# Design review of an antibody Fv against RelE

The target was the addiction module toxin RelE from Cyanophyceae.

Target sequence: MTEDPFFIELTKNYSPAEVEEIRTYLTEWAAATYLSVSHNILDHAERKQIDPLKLLRKAHNFNKKGATRIPRRGFRDDDSAVYRKNNEYLIIRVDQFGNEKIVTYGVNRNV

Starting Fv, numbered sequentially along its heavy (H:) and light (L:) chains: VH: QVQLVQSGAEVKKPGASVKVSCKAFGYTFTYSNIHWVRQAPGQGLEWVGWIQPLSGYTNYAQKFQGRVTMTRDTSISTAYMELSRLRSDDTAVYYCARFNGEELSLDIWGQGTMVTVSS VL: DIQMTQSPSSVSASVGDRVTIACRASESISDYLNWYQQRPGKAPQLLIYAADNLDSGVPSRFSGSGSGTDFTLTINSLQPEDFATYYCQQPDLDSWTFGGGTKLEIK

Every structure and effect reported here was computed by prediction, not measured.

## 1. H:Y31F, H:E102D and L:S30D

With H:Y31F, H:E102D and L:S30D engineered in, the target was predicted to find the Fv a far looser partner. Originally, H:Tyr31 hydrogen-bonded to target Glu9, packed against Glu9, Leu42 and Glu46, and made a backbone hydrogen bond with His39. H:Glu102 had a salt bridge to target Lys48, packing against His44 and a backbone hydrogen bond with Tyr34, while L:Ser30 only grazed target Gly74.

The mutant could not be placed reliably. Losing the tyrosine hydroxyl or shortening the acid might have broken polar contacts, but the swaps could not be separated. The starting design remained the current lead.

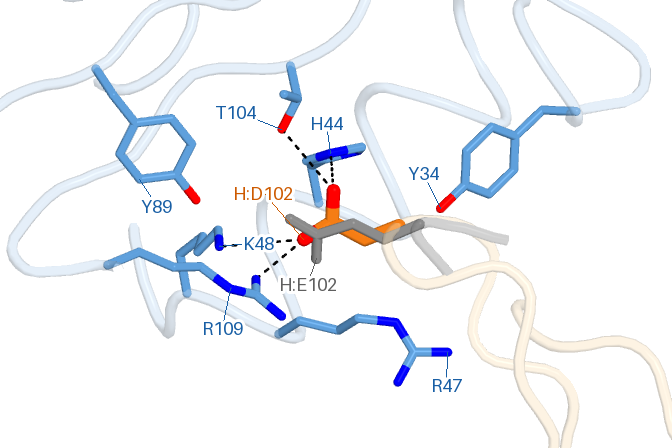
H:E102D beside target Tyr34, His44 and Lys48, with the old side chain gray, the new one orange and target residues blue. Only one of the repeated predictions is pictured each time, with dashes for its possible hydrogen bonds; the text goes by what most predictions agree on, which may be fewer bonds.

## 2. H:L54I

Benchmarked against the current lead, the H:L54I mutant ranked far lower for predicted binding. H:Leu54, in CDR-H2, had rested against target Phe6 and Glu9, and the mutant gave no dependable pose. Isoleucine is equally large but branches closer to the backbone, which suggested that shape mattered here as well as hydrophobicity.

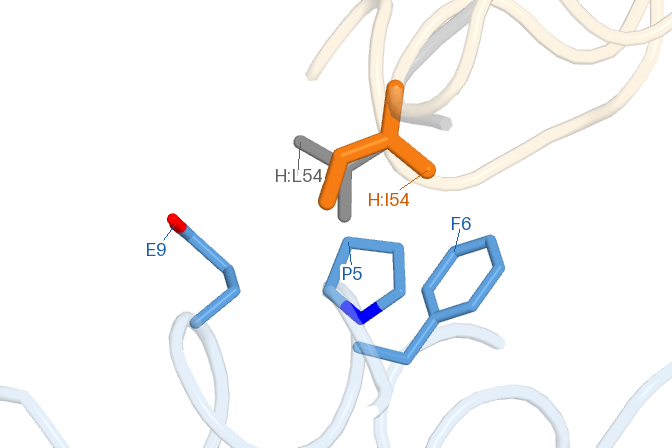
H:L54I with target Pro5, Phe6 and Glu9.

## 3. L:Y32W

L:Y32W likely left complex formation about unaffected, and was not kept at this stage. L:Tyr32, in CDR-L1, had packed against target Phe75. The larger indole reached both Phe75 and Gly74, and H:Glu102 gained a hydrogen bond to target Thr104, but these additions brought no clear predicted benefit.

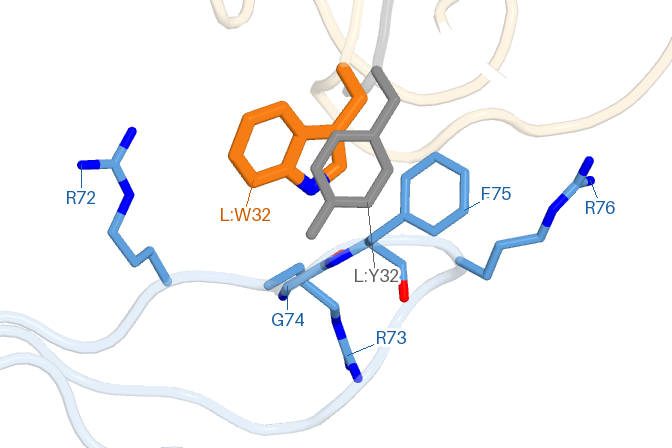
L:Y32W with target Gly74, Phe75 and their neighbours.

## 4. H:Y31R, H:F99A and H:G101I

Given H:Y31R, H:F99A and H:G101I, the Fv was expected to bind the target far worse. Besides removing the tyrosine ring from target Glu9, Leu42 and Glu46, the swaps altered CDR-H3, where H:Phe99 and H:Gly101 had made backbone hydrogen bonds with target Arg47 and Thr33, respectively. No trustworthy pose emerged. Either the lost ring or a distorted loop could have been responsible.

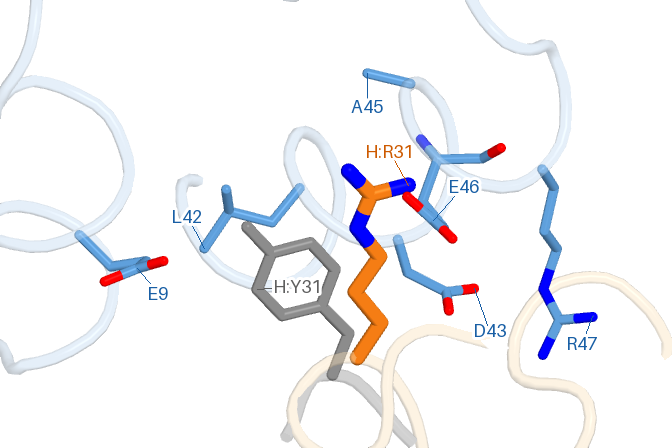
H:Y31R, laid onto the earlier design's pose, with target Glu9, Leu42 and Glu46.

## 5. H:Y31G, H:N33Q and H:N100Y

With H:Y31G, H:N33Q and H:N100Y, the Fv was predicted to hold the target far less firmly. H:Asn33 had only brushed target His39, and H:Asn100 had leaned on target Arg47. The mutant's placement was too uncertain to show new contacts. Glycine removed the whole H:Tyr31 side chain, a plausible cause, although the bulkier residues at the other positions might have contributed.

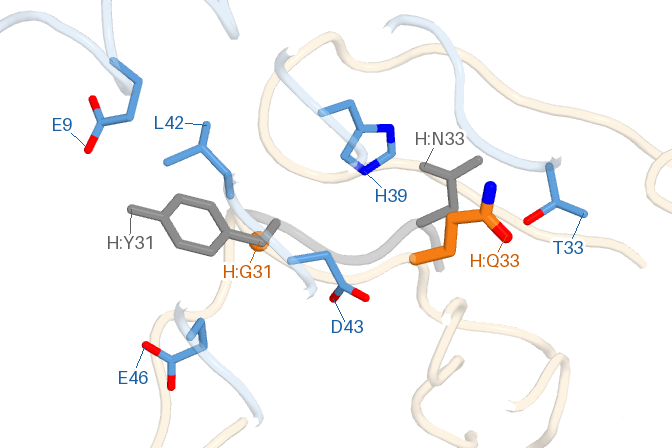
H:Y31G and H:N33Q with target Glu9, His39, Leu42 and Glu46.

## 6. H:S55V

Engineering in H:S55V made the Fv a tighter predicted partner for the target, and this mutant became the current lead. H:Ser55, in CDR-H2, had touched target Phe6, whereas valine packed against both Pro5 and Phe6. A small hydrophobic side chain probably suited this nonpolar stretch of helix better than a hydroxyl did. The gain came even though H:Leu54 lost its packing against target Glu9.

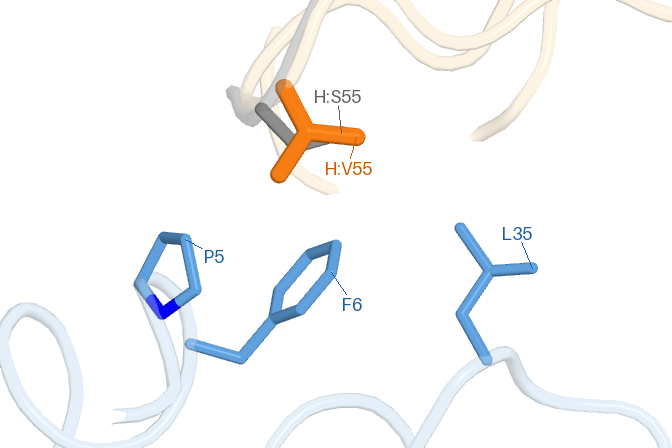
H:S55V with target Pro5, Phe6 and Leu35.

## 7. H:E103T

Set against the current lead, the H:E103T mutant ranked lower for predicted binding. Neither glutamate nor threonine at this CDR-H3 position kept a steady contact with the target, so the contacts did not explain the loss. An indirect effect on loop shape or charge was possible.

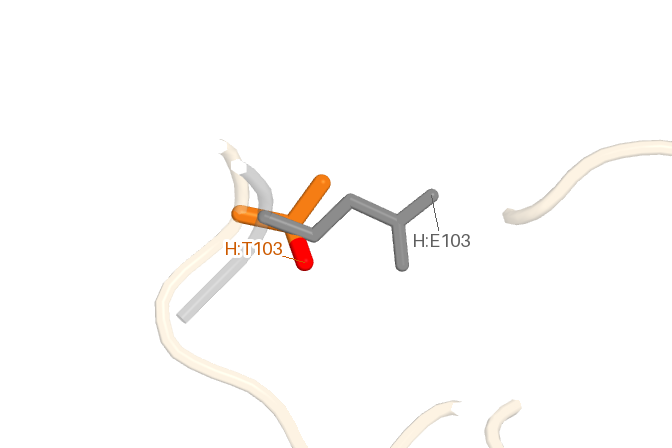
H:E103T, with no target residue close enough to be drawn.

## 8. H:Y31R

H:Y31R alone was predicted to disfavor complex formation strongly. The tyrosine's hydrogen bond to target Glu9 and its packing against Leu42 and Glu46 gave way to a complex with no reliable arrangement. Arginine might have seemed a good match for the nearby glutamates, but a flexible positive side chain apparently could not replace a flat ring tipped with a hydroxyl.

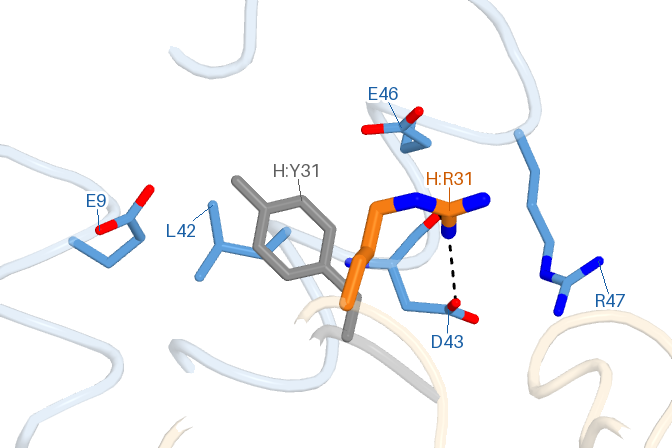
H:Y31R with target Glu9, Leu42, Asp43, Glu46 and Arg47.

## 9. H:G101A, H:E102R and L:D52S

Once given H:G101A, H:E102R and L:D52S, the Fv was expected to bind far worse. H:Ala101 kept the backbone hydrogen bond to target Thr33 and added packing against Tyr34. H:Arg102 lay against target Tyr34 and His44, but lost the Lys48 salt bridge and brought positive charge close to Arg47. Light-chain position 52 had no steady contact before or after.

The pose shifted, H:Ser32 lost its hydrogen bond to target Arg47, and H:Gln52 came away from target Leu35 and His39. Charge reversal beside a basic patch was the likeliest explanation, though it was not tested alone.

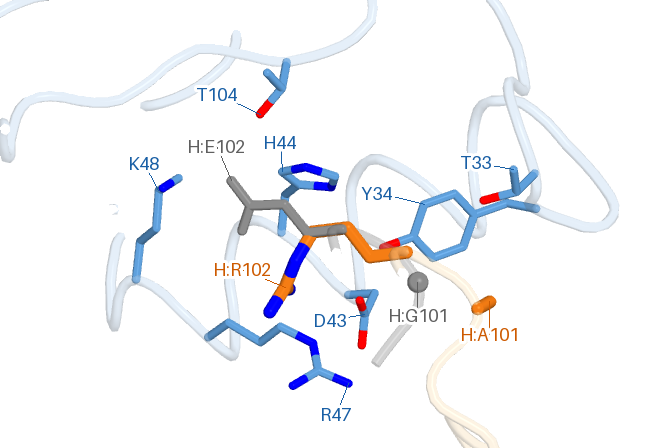
H:E102R and H:G101A with target Thr33, Tyr34, His44, Arg47 and Lys48.

## 10. H:T28H, H:S32Y and H:F99Q

With H:T28H, H:S32Y and H:F99Q, the modelled Fv held the target about as firmly, and the current lead stood. H:His28 kept threonine's hydrogen bonds to target Glu46 and added packing. H:Tyr32 traded serine's hydrogen bonds to target Asp43 and Arg47 for packing along that helix and a hydrogen bond to Glu46. H:Gln99 lost the backbone bond to target Arg47 and merely skimmed Asp43.

Nearby CDR-H3 residues gained hydrogen bonds to target Asp43, His44 and Arg47. That arginine lost both its salt bridge with H:Asp107 and its like-charge neighbour H:Arg98. Gains and losses seemed to cancel.

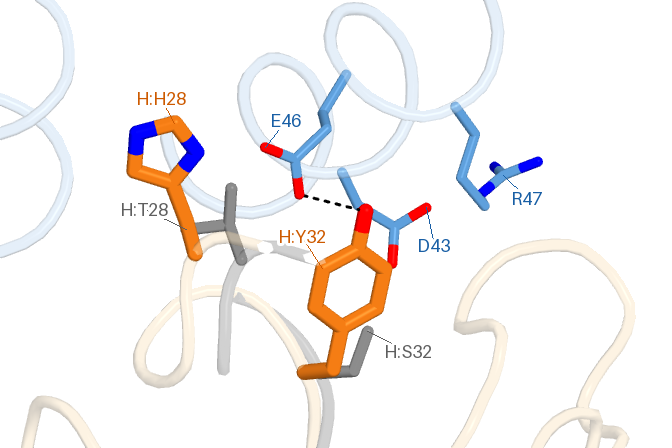
H:S32Y and H:T28H with target Asp43, Glu46 and Arg47.

## 11. H:Y31Q

With H:Y31Q built in, the target was predicted to find the Fv a far looser partner. No credible pose replaced the one in which tyrosine lay against target Glu9, Leu42 and Glu46. Glutamine can donate hydrogen bonds, so polarity without the ring's shape and reach appeared insufficient.

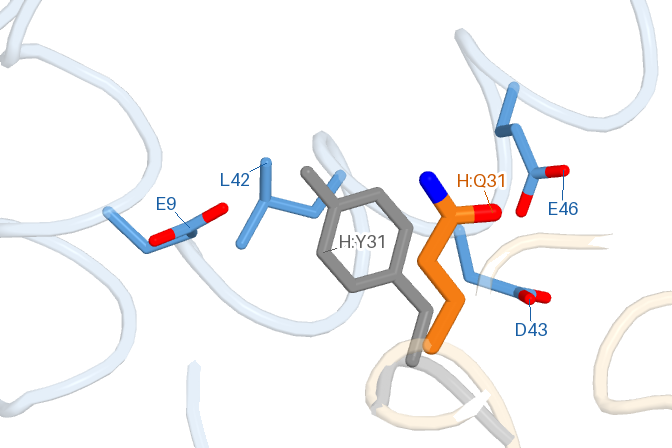
H:Y31Q, laid onto the earlier design's pose, with target Glu9, Leu42, Asp43 and Glu46.

## 12. L:Y32N

Benchmarked against the current lead, the L:Y32N mutant ranked about equally for predicted binding and was not kept. Tyrosine's packing against target Phe75 dwindled to glancing contact with Gly74, Phe75 and Arg76. The ring therefore seemed dispensable in this background.

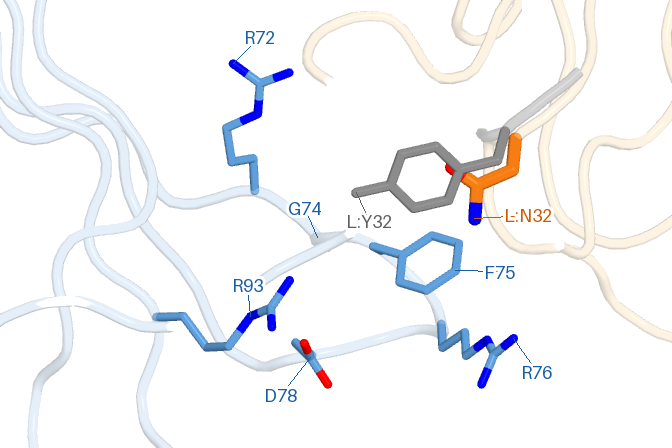
L:Y32N with target Gly74, Phe75 and Arg76.

## 13. L:E27D

L:E27D likely left complex formation essentially unaffected, and the current lead stayed. Neither acid at this CDR-L1 position made lasting contact with the target, and the swap preserved the charge, which fitted the neutral result.

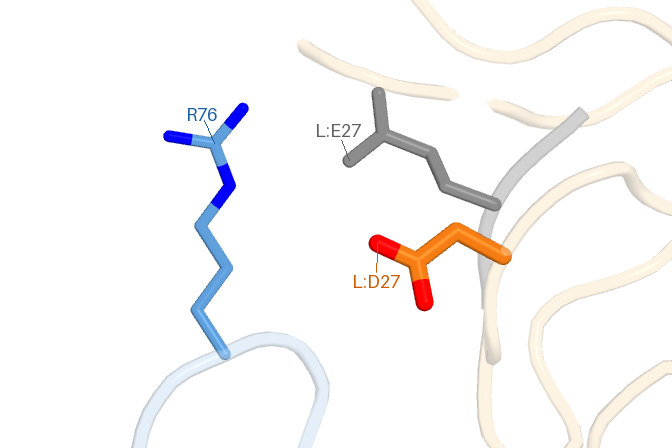
L:E27D with target Arg76.

## 14. H:Y57V, H:N100D and L:Y32W

Given H:Y57V, H:N100D and L:Y32W, the Fv was expected to bind the target better, and all three swaps joined H:S55V in the current lead. H:Asp100 kept asparagine's packing against target Arg47 and added a salt bridge to it. L:Trp32 stayed against target Phe75 and hydrogen-bonded to the Gly74 backbone. H:Val57 only grazed target Leu35, as tyrosine had in the previous lead, and H:Glu102 gained a hydrogen bond to target His44.

The new charge pair was an appealing explanation, since L:Y32W alone had been neutral in the starting design. However, neither heavy-chain swap was isolated, so the gain belonged to the combination.

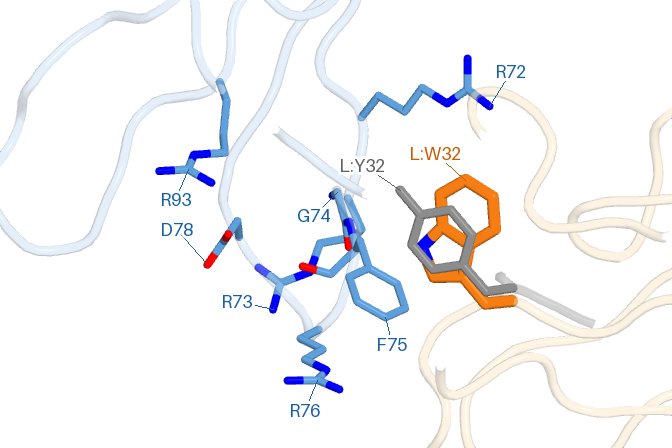
L:Y32W with target Arg73, Gly74, Phe75 and Arg76.

## 15. H:L104V

With H:L104V, the Fv was predicted to hold the target more firmly, and the swap was kept. Valine, like leucine, packed against target Thr33 and Phe75. The new contacts came from H:Glu102, which hydrogen-bonded to target Tyr89 and packed against Thr104. The smaller side chain may have let CDR-H3 settle more closely.

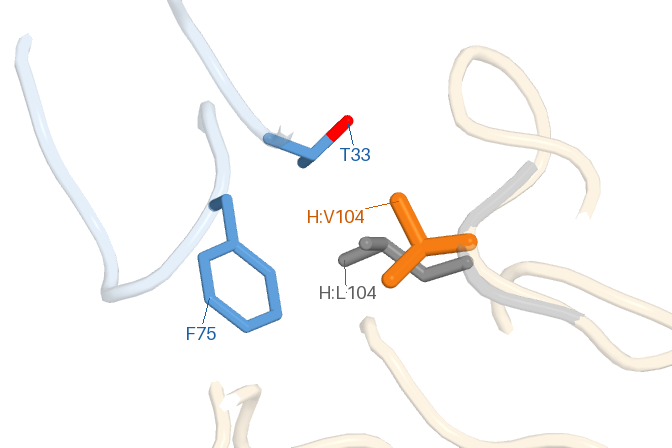
H:L104V with target Thr33 and Phe75.

## The final design and what the target wants

The best design was mutant 15, carrying H:S55V, H:Y57V, H:N100D, H:L104V and L:Y32W. Its predicted binding was far better than the start's, and its interface was modelled with confidence.

Final sequence: VH: QVQLVQSGAEVKKPGASVKVSCKAFGYTFTYSNIHWVRQAPGQGLEWVGWIQPLVGVTNYAQKFQGRVTMTRDTSISTAYMELSRLRSDDTAVYYCARFDGEEVSLDIWGQGTMVTVSS VL: DIQMTQSPSSVSASVGDRVTIACRASESISDWLNWYQQRPGKAPQLLIYAADNLDSGVPSRFSGSGSGTDFTLTINSLQPEDFATYYCQQPDLDSWTFGGGTKLEIK

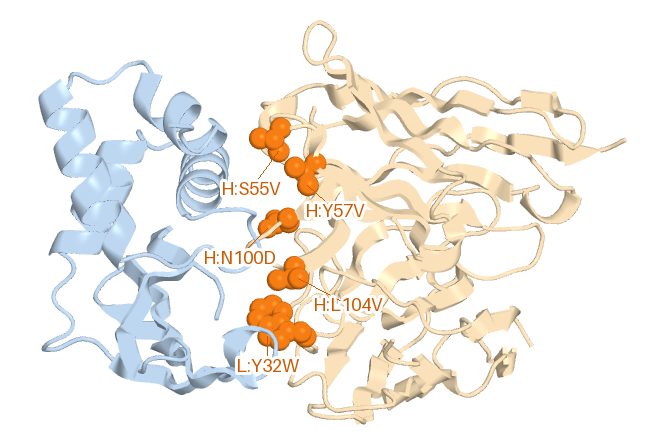
The whole final complex, with the target pale blue, the binder pale orange and side chains that differ from the start as orange spheres.

The predictions favored keeping H:Tyr31 against target Glu9, Leu42 and Glu46, with H:Leu54 and a small hydrophobic H:Val55 around target Phe6. In CDR-H3, they favored designs with acids facing target Arg47 and Lys48, supplied by H:Asp100, H:Glu102 and H:Asp107, although none of these was tested alone. They also preferred a compact H:Val104 against target Thr33 and Phe75.

The light chain appeared more tolerant where it was probed. L:Trp32 covered target Gly74 and Phe75, while L:Ser30 hydrogen-bonded to target Asp77 and L:Asp92 paired with target Arg76 in the final complex.

The predictions argued against replacing H:Tyr31, putting isoleucine in place of H:Leu54, or exchanging H:Glu103 for threonine despite its lack of steady contacts. More tentatively, they disfavored positive charge at heavy-chain position 102, beside the target's basic patch.